Q: What surface of the target does the binder cover?

A: A largely hydrophobic sheet, its exposed edge strand, and the neighbouring loops and helix of a PqqD family protein from Bacteroidia. The 71-residue minibinder pairs its own strand with that edge and rests two helices alongside. All structures and binding effects here are computed, not measured.

Q: The target sequence is: MDIETLYKLKSRFATLSIGSELILVPITANVAKMNELFTLNETGKFIWENIKENTTVLDLENSMIETFSVDNITAKRDIDLFLNKLATIFGQ

The starting binder is: SEEERRAAERLAELYAEIRAILRAIGEADLSDIIIIEYPGENYEELRRWLEREVRRLRRRLRRFRGRHPPR

The two are predicted to dock like this:
């Protein structure tokens, strides 16, 4: 899944920020499948909230390194895993 | 629709309470994405399921606090 697709995906969910987590509930009018709820941990919440129209993967990697004090290998892996999981949910 | 968004937000509030209780008793799943699947496709069925889970977890929280009382 690319960043532009993820950015557009955000409008398909009602969200609630609770502490370091973000809860996503699909909006019926905008989503075909409604049998799933999602909780993003601190890292996933950060990625979700920091994607803007022109954000690149490298922008996200740098932001994660600075915010979470992780190395670039960990930041890249966590972003790739997050995007992959979202693609699995909505790639169908 | 606005009604669907409000219904979705209410569901998020119920699920947030579930997460808060699980964190308080040390049982919260810390995975980067947690997916809960449930039967049915309407908000009313999901709301009822979440309300039952909240009641169940409130009882577990009370038992946990009986063993680890707050200071």
């Amino acid at each position: 899944m690319d960043i532009e697709t993820l950015y557009k995906l955000k409008s398909r969910f009602a969200t609630l920020s609770i502490g370091s987590e973000l809860i996503l509930v699909p909006i019926t009018a905008n989503v075909a499948k409604m049998n799933e709820l999602f909780t993003l941990n601190e890292t996933g919440k950060f990625i979700w909230e920091n994607i803007k129209e022109n954000t690149t993967v490298l922008d996200l990697e740098n932001s994660m390194i600075e915010t979470f004090s992780v190395d670039n290998i960990t930041a890249k892996r966590d972003i790739d895993l997050f995007l992959n999981k979202l693609a699995t949910i909505f790639g169908q | 629709s606005e009604e669907e968004r409000r219904a979705a937000e209410r569901l998020a509030e119920l699920y947030a309470e579930i997460r808060a209780i699980l964190r308080a008793i040390g049982e919260a799943d810390l995975s980067d994405i947690i997916i809960i699947e449930y039967p049915g496709e309407n908000y009313e069925e999901l709301r009822r399921w979440l309300e039952r889970e909240v009641r169940r977890l409130r009882r577990r929280l009370r038992r946990f606090r009986g063993r680890h009382p707050p200071r």

Each mutant is built on the best design so far, the incumbent. In the binder's first helix, Arg5 only grazes target Ser11, Phe13, Ala14 and Ile27. Can R5T out-bind the incumbent?

A: No, it is predicted to fall short. The mutant has no reliable modelled placement, and such faint contacts leave the reason unclear.

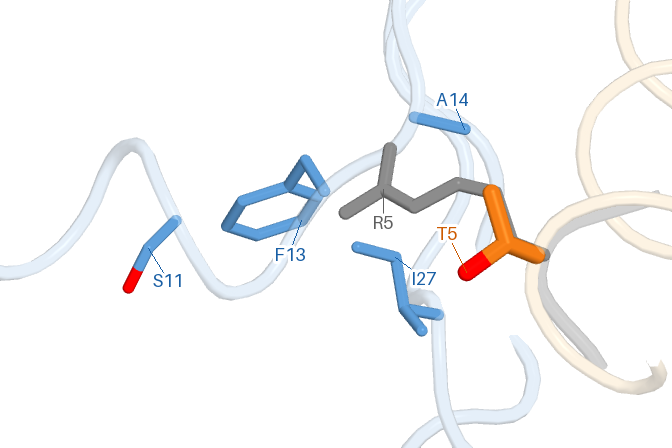
R5T near target Ser11, Phe13, Ala14 and Ile27, with the old side chain gray, the new one orange and target residues blue. Throughout, dashed lines are the polar contacts of just the one model drawn; the discussion ignores those that don't recur across predictions.

Q: On the binder's strand, Ile36 pairs backbone to backbone with target Leu37. Is I36L a gain, a loss or neutral?

A: A predicted gain, and it is carried forward. Leucine keeps the hydrogen bond and also packs against Leu37, perhaps because branching farther from the backbone suits that hydrophobic neighbour.

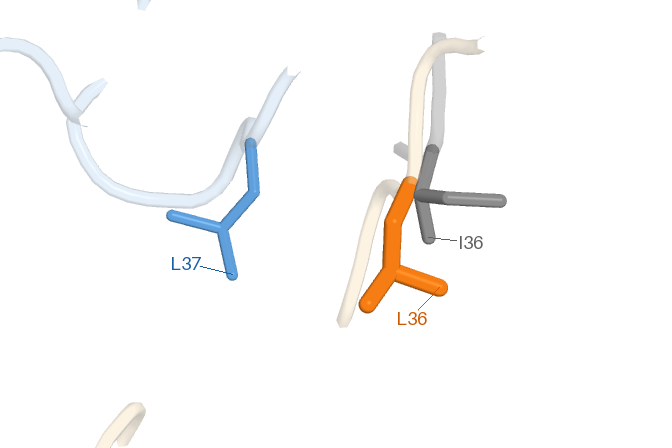
I36L beside target Leu37.

Q: Binder Ile34, on the same strand, bonds to the backbone of target Thr39 and rests against that residue. With I34V as the only difference, would binding stay the same?

A: No, predicted binding rises greatly, making this the incumbent. Valine keeps the backbone bond but gives up the packing, so the contacts do not explain the gain.

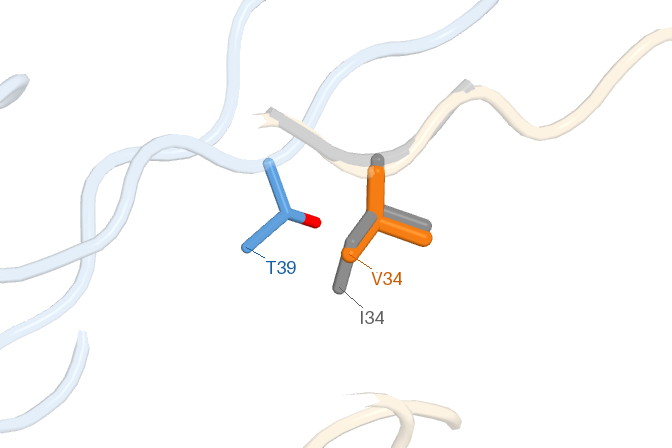
I34V beside target Thr39.

Q: Arg19, in the binder's first helix, forms a salt bridge with target Glu21 and touches Thr39. Is R19Y positive, negative or null for affinity?

A: Strongly negative, by prediction. Tyrosine touches both residues, but a hydrogen bond replaces the salt bridge, and binder Ala16 loses contact with target Ile18. The rigid ring may fit poorly here.

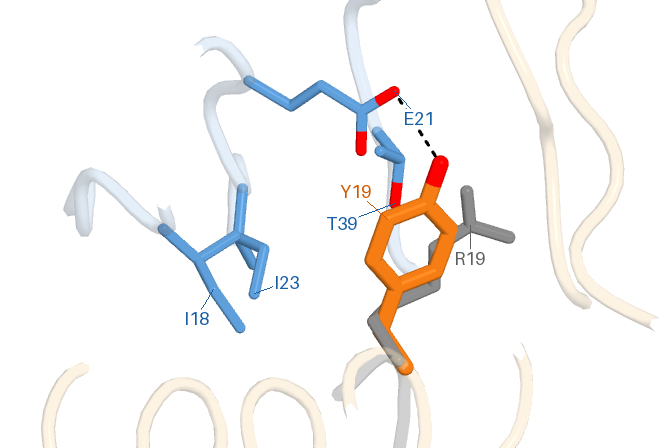
R19Y among target Ile18, Glu21, Ile23 and Thr39.

Q: One turn away, binder Tyr15 lies against target Ile23, Leu37, Phe38 and Thr39, and hydrogen-bonds to Thr39. How would you characterise Y15T?

A: Severely impaired binding is predicted, with no dependable bound arrangement. Threonine has a hydroxyl but is probably too short to fill the ring's space or reach the same partner.

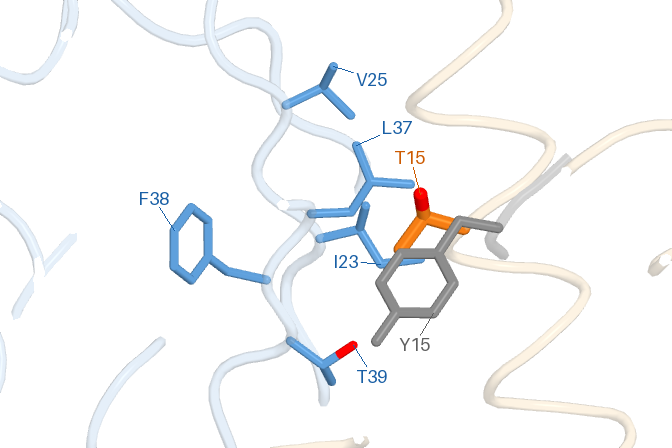
Y15T laid onto the incumbent's pose, with target Ile23, Val25, Leu37, Phe38 and Thr39.

Q: Y15F keeps the ring at that site and removes the hydroxyl. Can it beat the incumbent?

A: No, it is predicted to fall far short, again without a trustworthy placement. This suggests that the hydroxyl's bond to target Thr39 matters and the ring alone is insufficient.

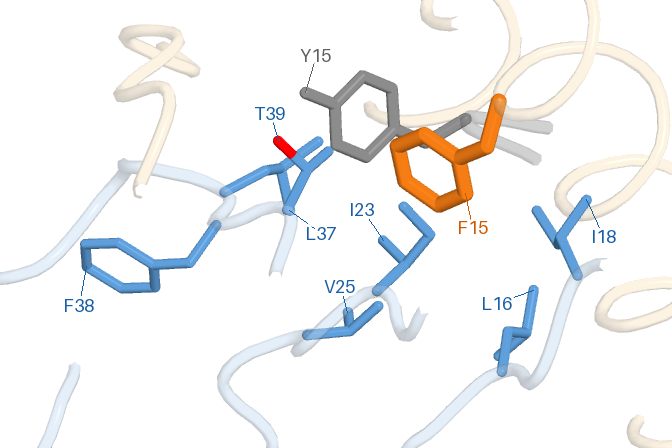
Y15F among target residues including Ile23, Leu37, Phe38 and Thr39.

Q: Binder Tyr38, in the loop after the strand, bonds through its backbone to target Asn35. Is Y38V a gain, a loss or neutral?

A: A computed gain, giving a new incumbent. Valine keeps that bonding and packs against target Leu37. Binder Leu46 also gains contact with target Met34 and Asn35, while binder Glu37 stops packing against target Glu36. A compact side chain may let this region settle closer.

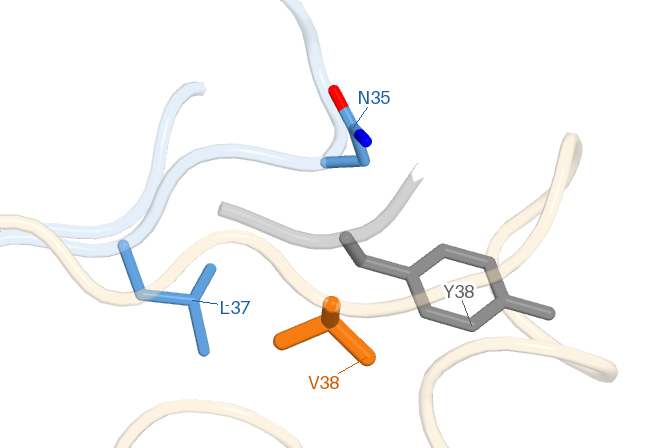
Y38V beside target Asn35 and Leu37.

Q: Glu37, on the binder's strand, now just brushes target Asn35. Would binding stay the same with E37R alone?

A: Yes, about the same in the prediction, so glutamate stays. Arginine packs against target Glu36 and forms a salt bridge, but competition from water may cancel the benefit.

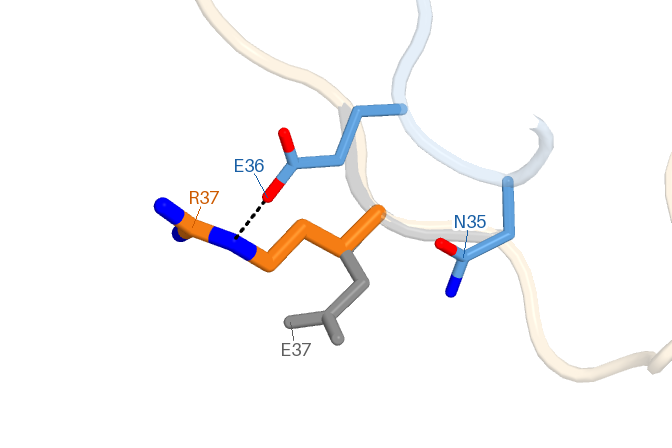
E37R near target Asn35 and Glu36.

Q: Glu4, early in the binder's first helix, scarcely reaches target Ile27. How does E4M rate for affinity?

A: Null, most likely, as modelled. Methionine only skims target Ile27 and Met34, probably burying little surface. Binder Arg5 loses its packing against Ile27, as does binder Leu46 against Met34.

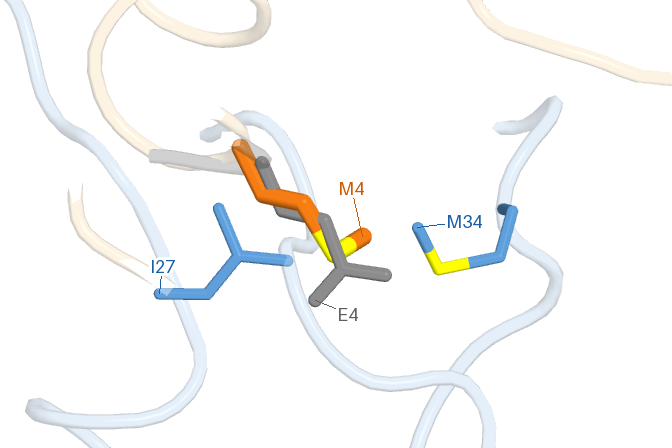
E4M near target Ile27 and Met34.

Q: Binder Val34 pairs with the backbone of target Thr39. What is the outcome of V34I, which restores the starting residue?

A: Essentially unchanged predicted binding, so valine stays. Isoleucine keeps the bond and regains its packing against Thr39. Valine's large earlier advantage does not reappear; the binder now carries Val38, but the contacts do not account for the discrepancy.

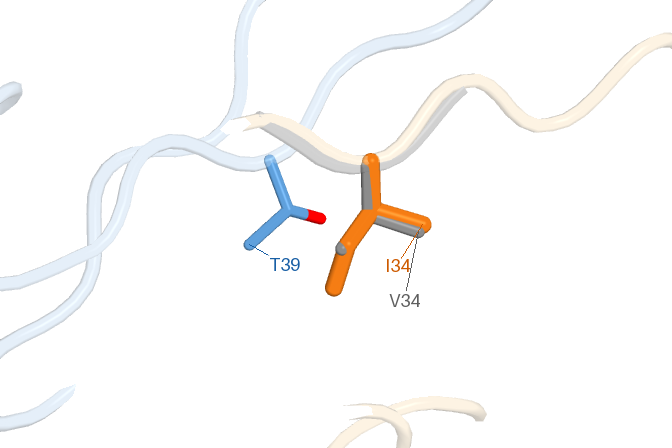
V34I beside target Thr39.

Q: The binder's loop residue Val38 bonds to target Asn35 and leans on Leu37. Can V38F out-bind the incumbent?

A: No, it is expected to fall short. The backbone bonding survives, but the Leu37 contact goes, and binder Leu46 parts from target Met34. Phenylalanine and tyrosine both trail valine, suggesting that aromatic rings fit this corner poorly.

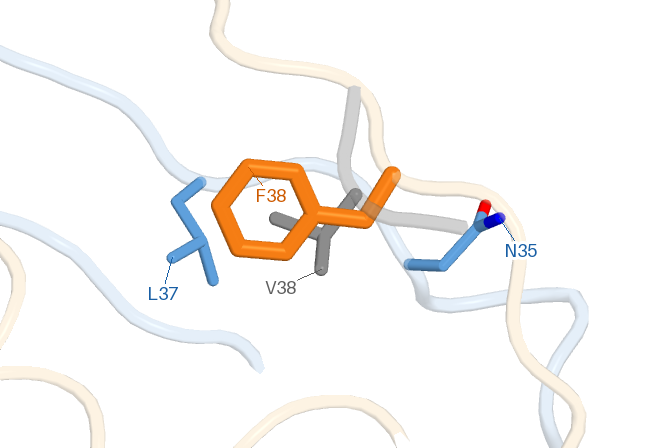
V38F beside target Asn35 and Leu37.

Q: Back at binder Arg19, with its salt bridge to target Glu21 and contact with Thr39, how would you label R19K?

A: Neutral for predicted binding, so arginine stays. Lysine rests against target Ile18 and Thr39 without the bridge, and binder Ala16 again loses Ile18. Those losses are tolerated here, so tyrosine's problem is more plausibly its shape or missing charge.

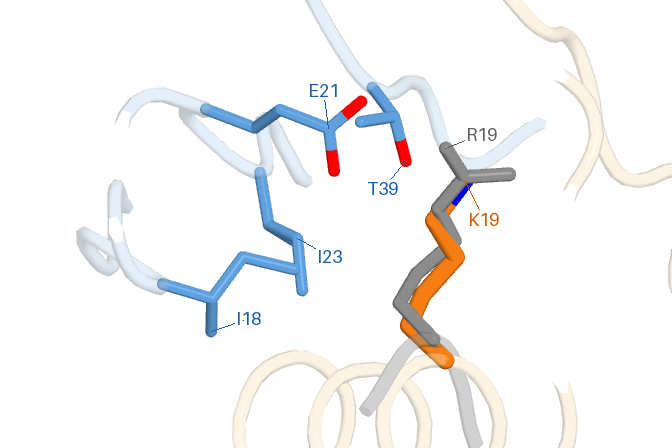
R19K among target Ile18, Glu21, Ile23 and Thr39.

Q: Tyr43, in the binder's second helix, hydrogen-bonds to the backbone of target Pro26 and Ile27 and touches Met34. Would Y43W leave binding the same?

A: Yes, roughly, as computed, and it is not adopted. Tryptophan keeps the Met34 contact without the hydrogen bonds. Either they contribute little or the larger ring compensates.

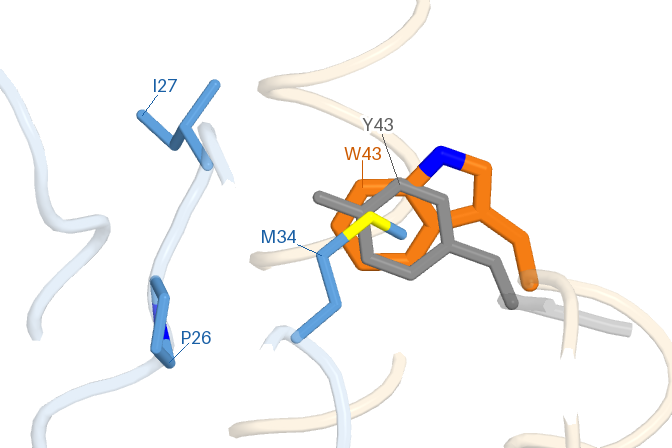
Y43W near target Pro26, Ile27 and Met34.

Q: Farther along that helix, binder Leu50 sits against target Leu37. Is L50M positive, negative or null?

A: Most likely null for predicted affinity, so leucine stays. Methionine still meets target Leu37, while binder Leu36 and Val38 lose their packing there. Its flexible hydrophobic chain may make up the difference.

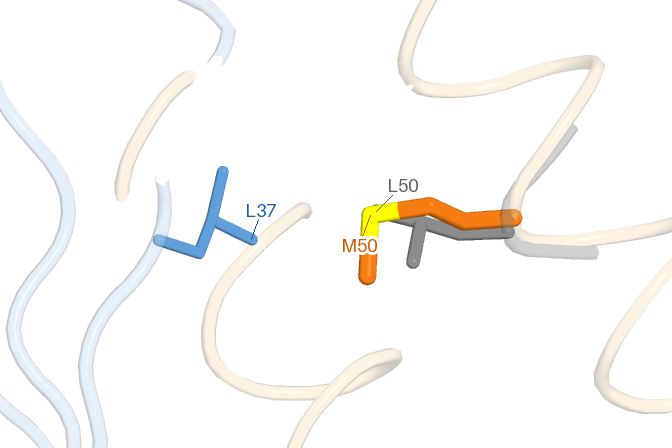
L50M beside target Leu37.

Q: Arg23, in the binder's first helix, lies against target Glu21 and forms a salt bridge with it. How would you characterise R23E?

A: Predicted binding is about unchanged, and the incumbent stands. The bridge gives way to neighbouring negative charges, which water may screen at this edge of the interface.

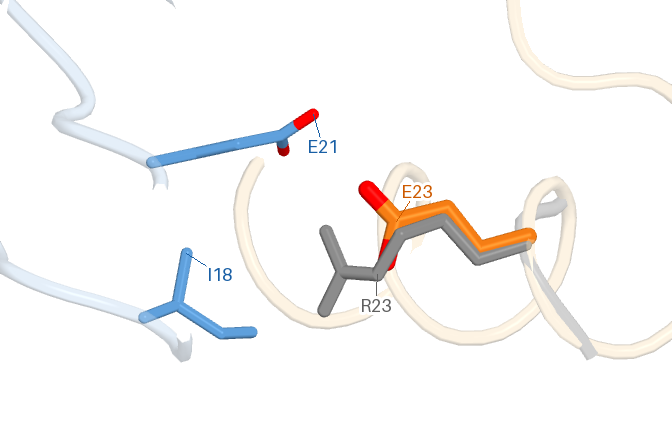
R23E near target Ile18 and Glu21.

Q: Binder Ala12, midway along the first helix, touches target Leu16. Can A12R out-bind the incumbent?

A: No, the prediction puts it far behind, with no convincing bound pose. Arginine probably cannot fit where the helix lies so close to the hydrophobic sheet.

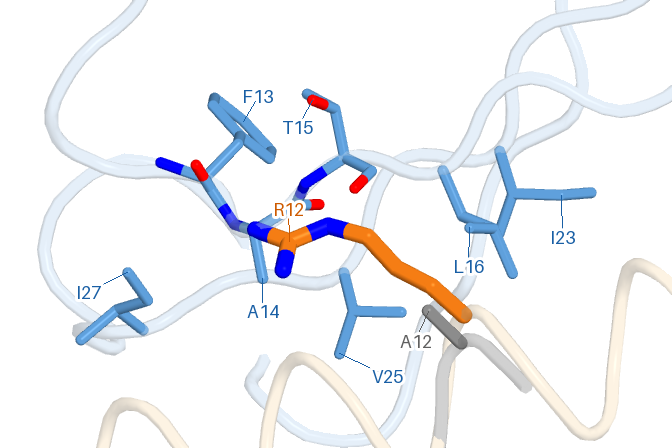
A12R laid onto the incumbent's pose, with target residues including Ala14, Leu16, Ile23 and Val25.

Q: Which design comes out best overall?

A: I34V+I36L+Y38V, which has a confidently modelled interface and is predicted to bind far better than the start. Its sequence is: SEEERRAAERLAELYAEIRAILRAIGEADLSDIVILEVPGENYEELRRWLEREVRRLRRRLRRFRGRHPPR

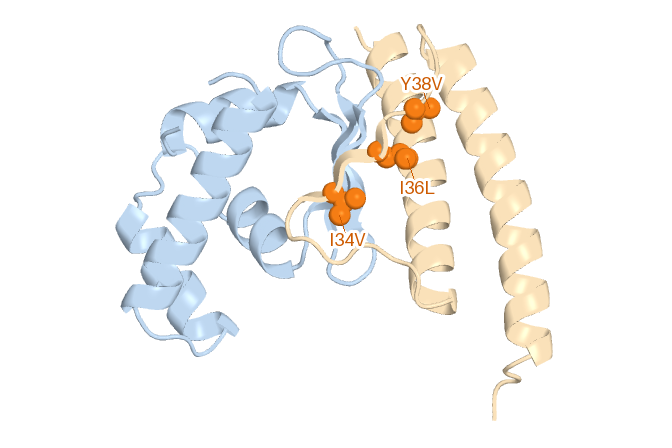
The whole final complex, target pale blue and binder pale orange, with the side chains of I34V+I36L+Y38V as orange spheres.

Q: What does this target want from a binder?

A: The predictions favor backbone pairing between binder positions 32 to 38 and the target's edge, with modest aliphatic side chains: leucine at 36 and valine at 38, both against target Leu37. Valine suits 34, though its advantage over isoleucine is inconsistent. Binder Ile33 and Ile35 reach the target's helix, but no mutant tests them.

On the binder's first helix, they favor tyrosine at 15, hydroxyl included, a small residue at 12, arginine over threonine at 5, and a flexible positive side chain at 19. On the second, tyrosine or tryptophan at 43 and leucine or methionine at 50 cover target Met34 and Leu37 about equally well.

They argue against aromatic rings at 19 and 38, charged bulk at 12, and trimming Tyr15. Adding or removing an individual salt bridge at 19, 23 or 37 makes little predicted difference, so close fit appears to matter more than charge pairing.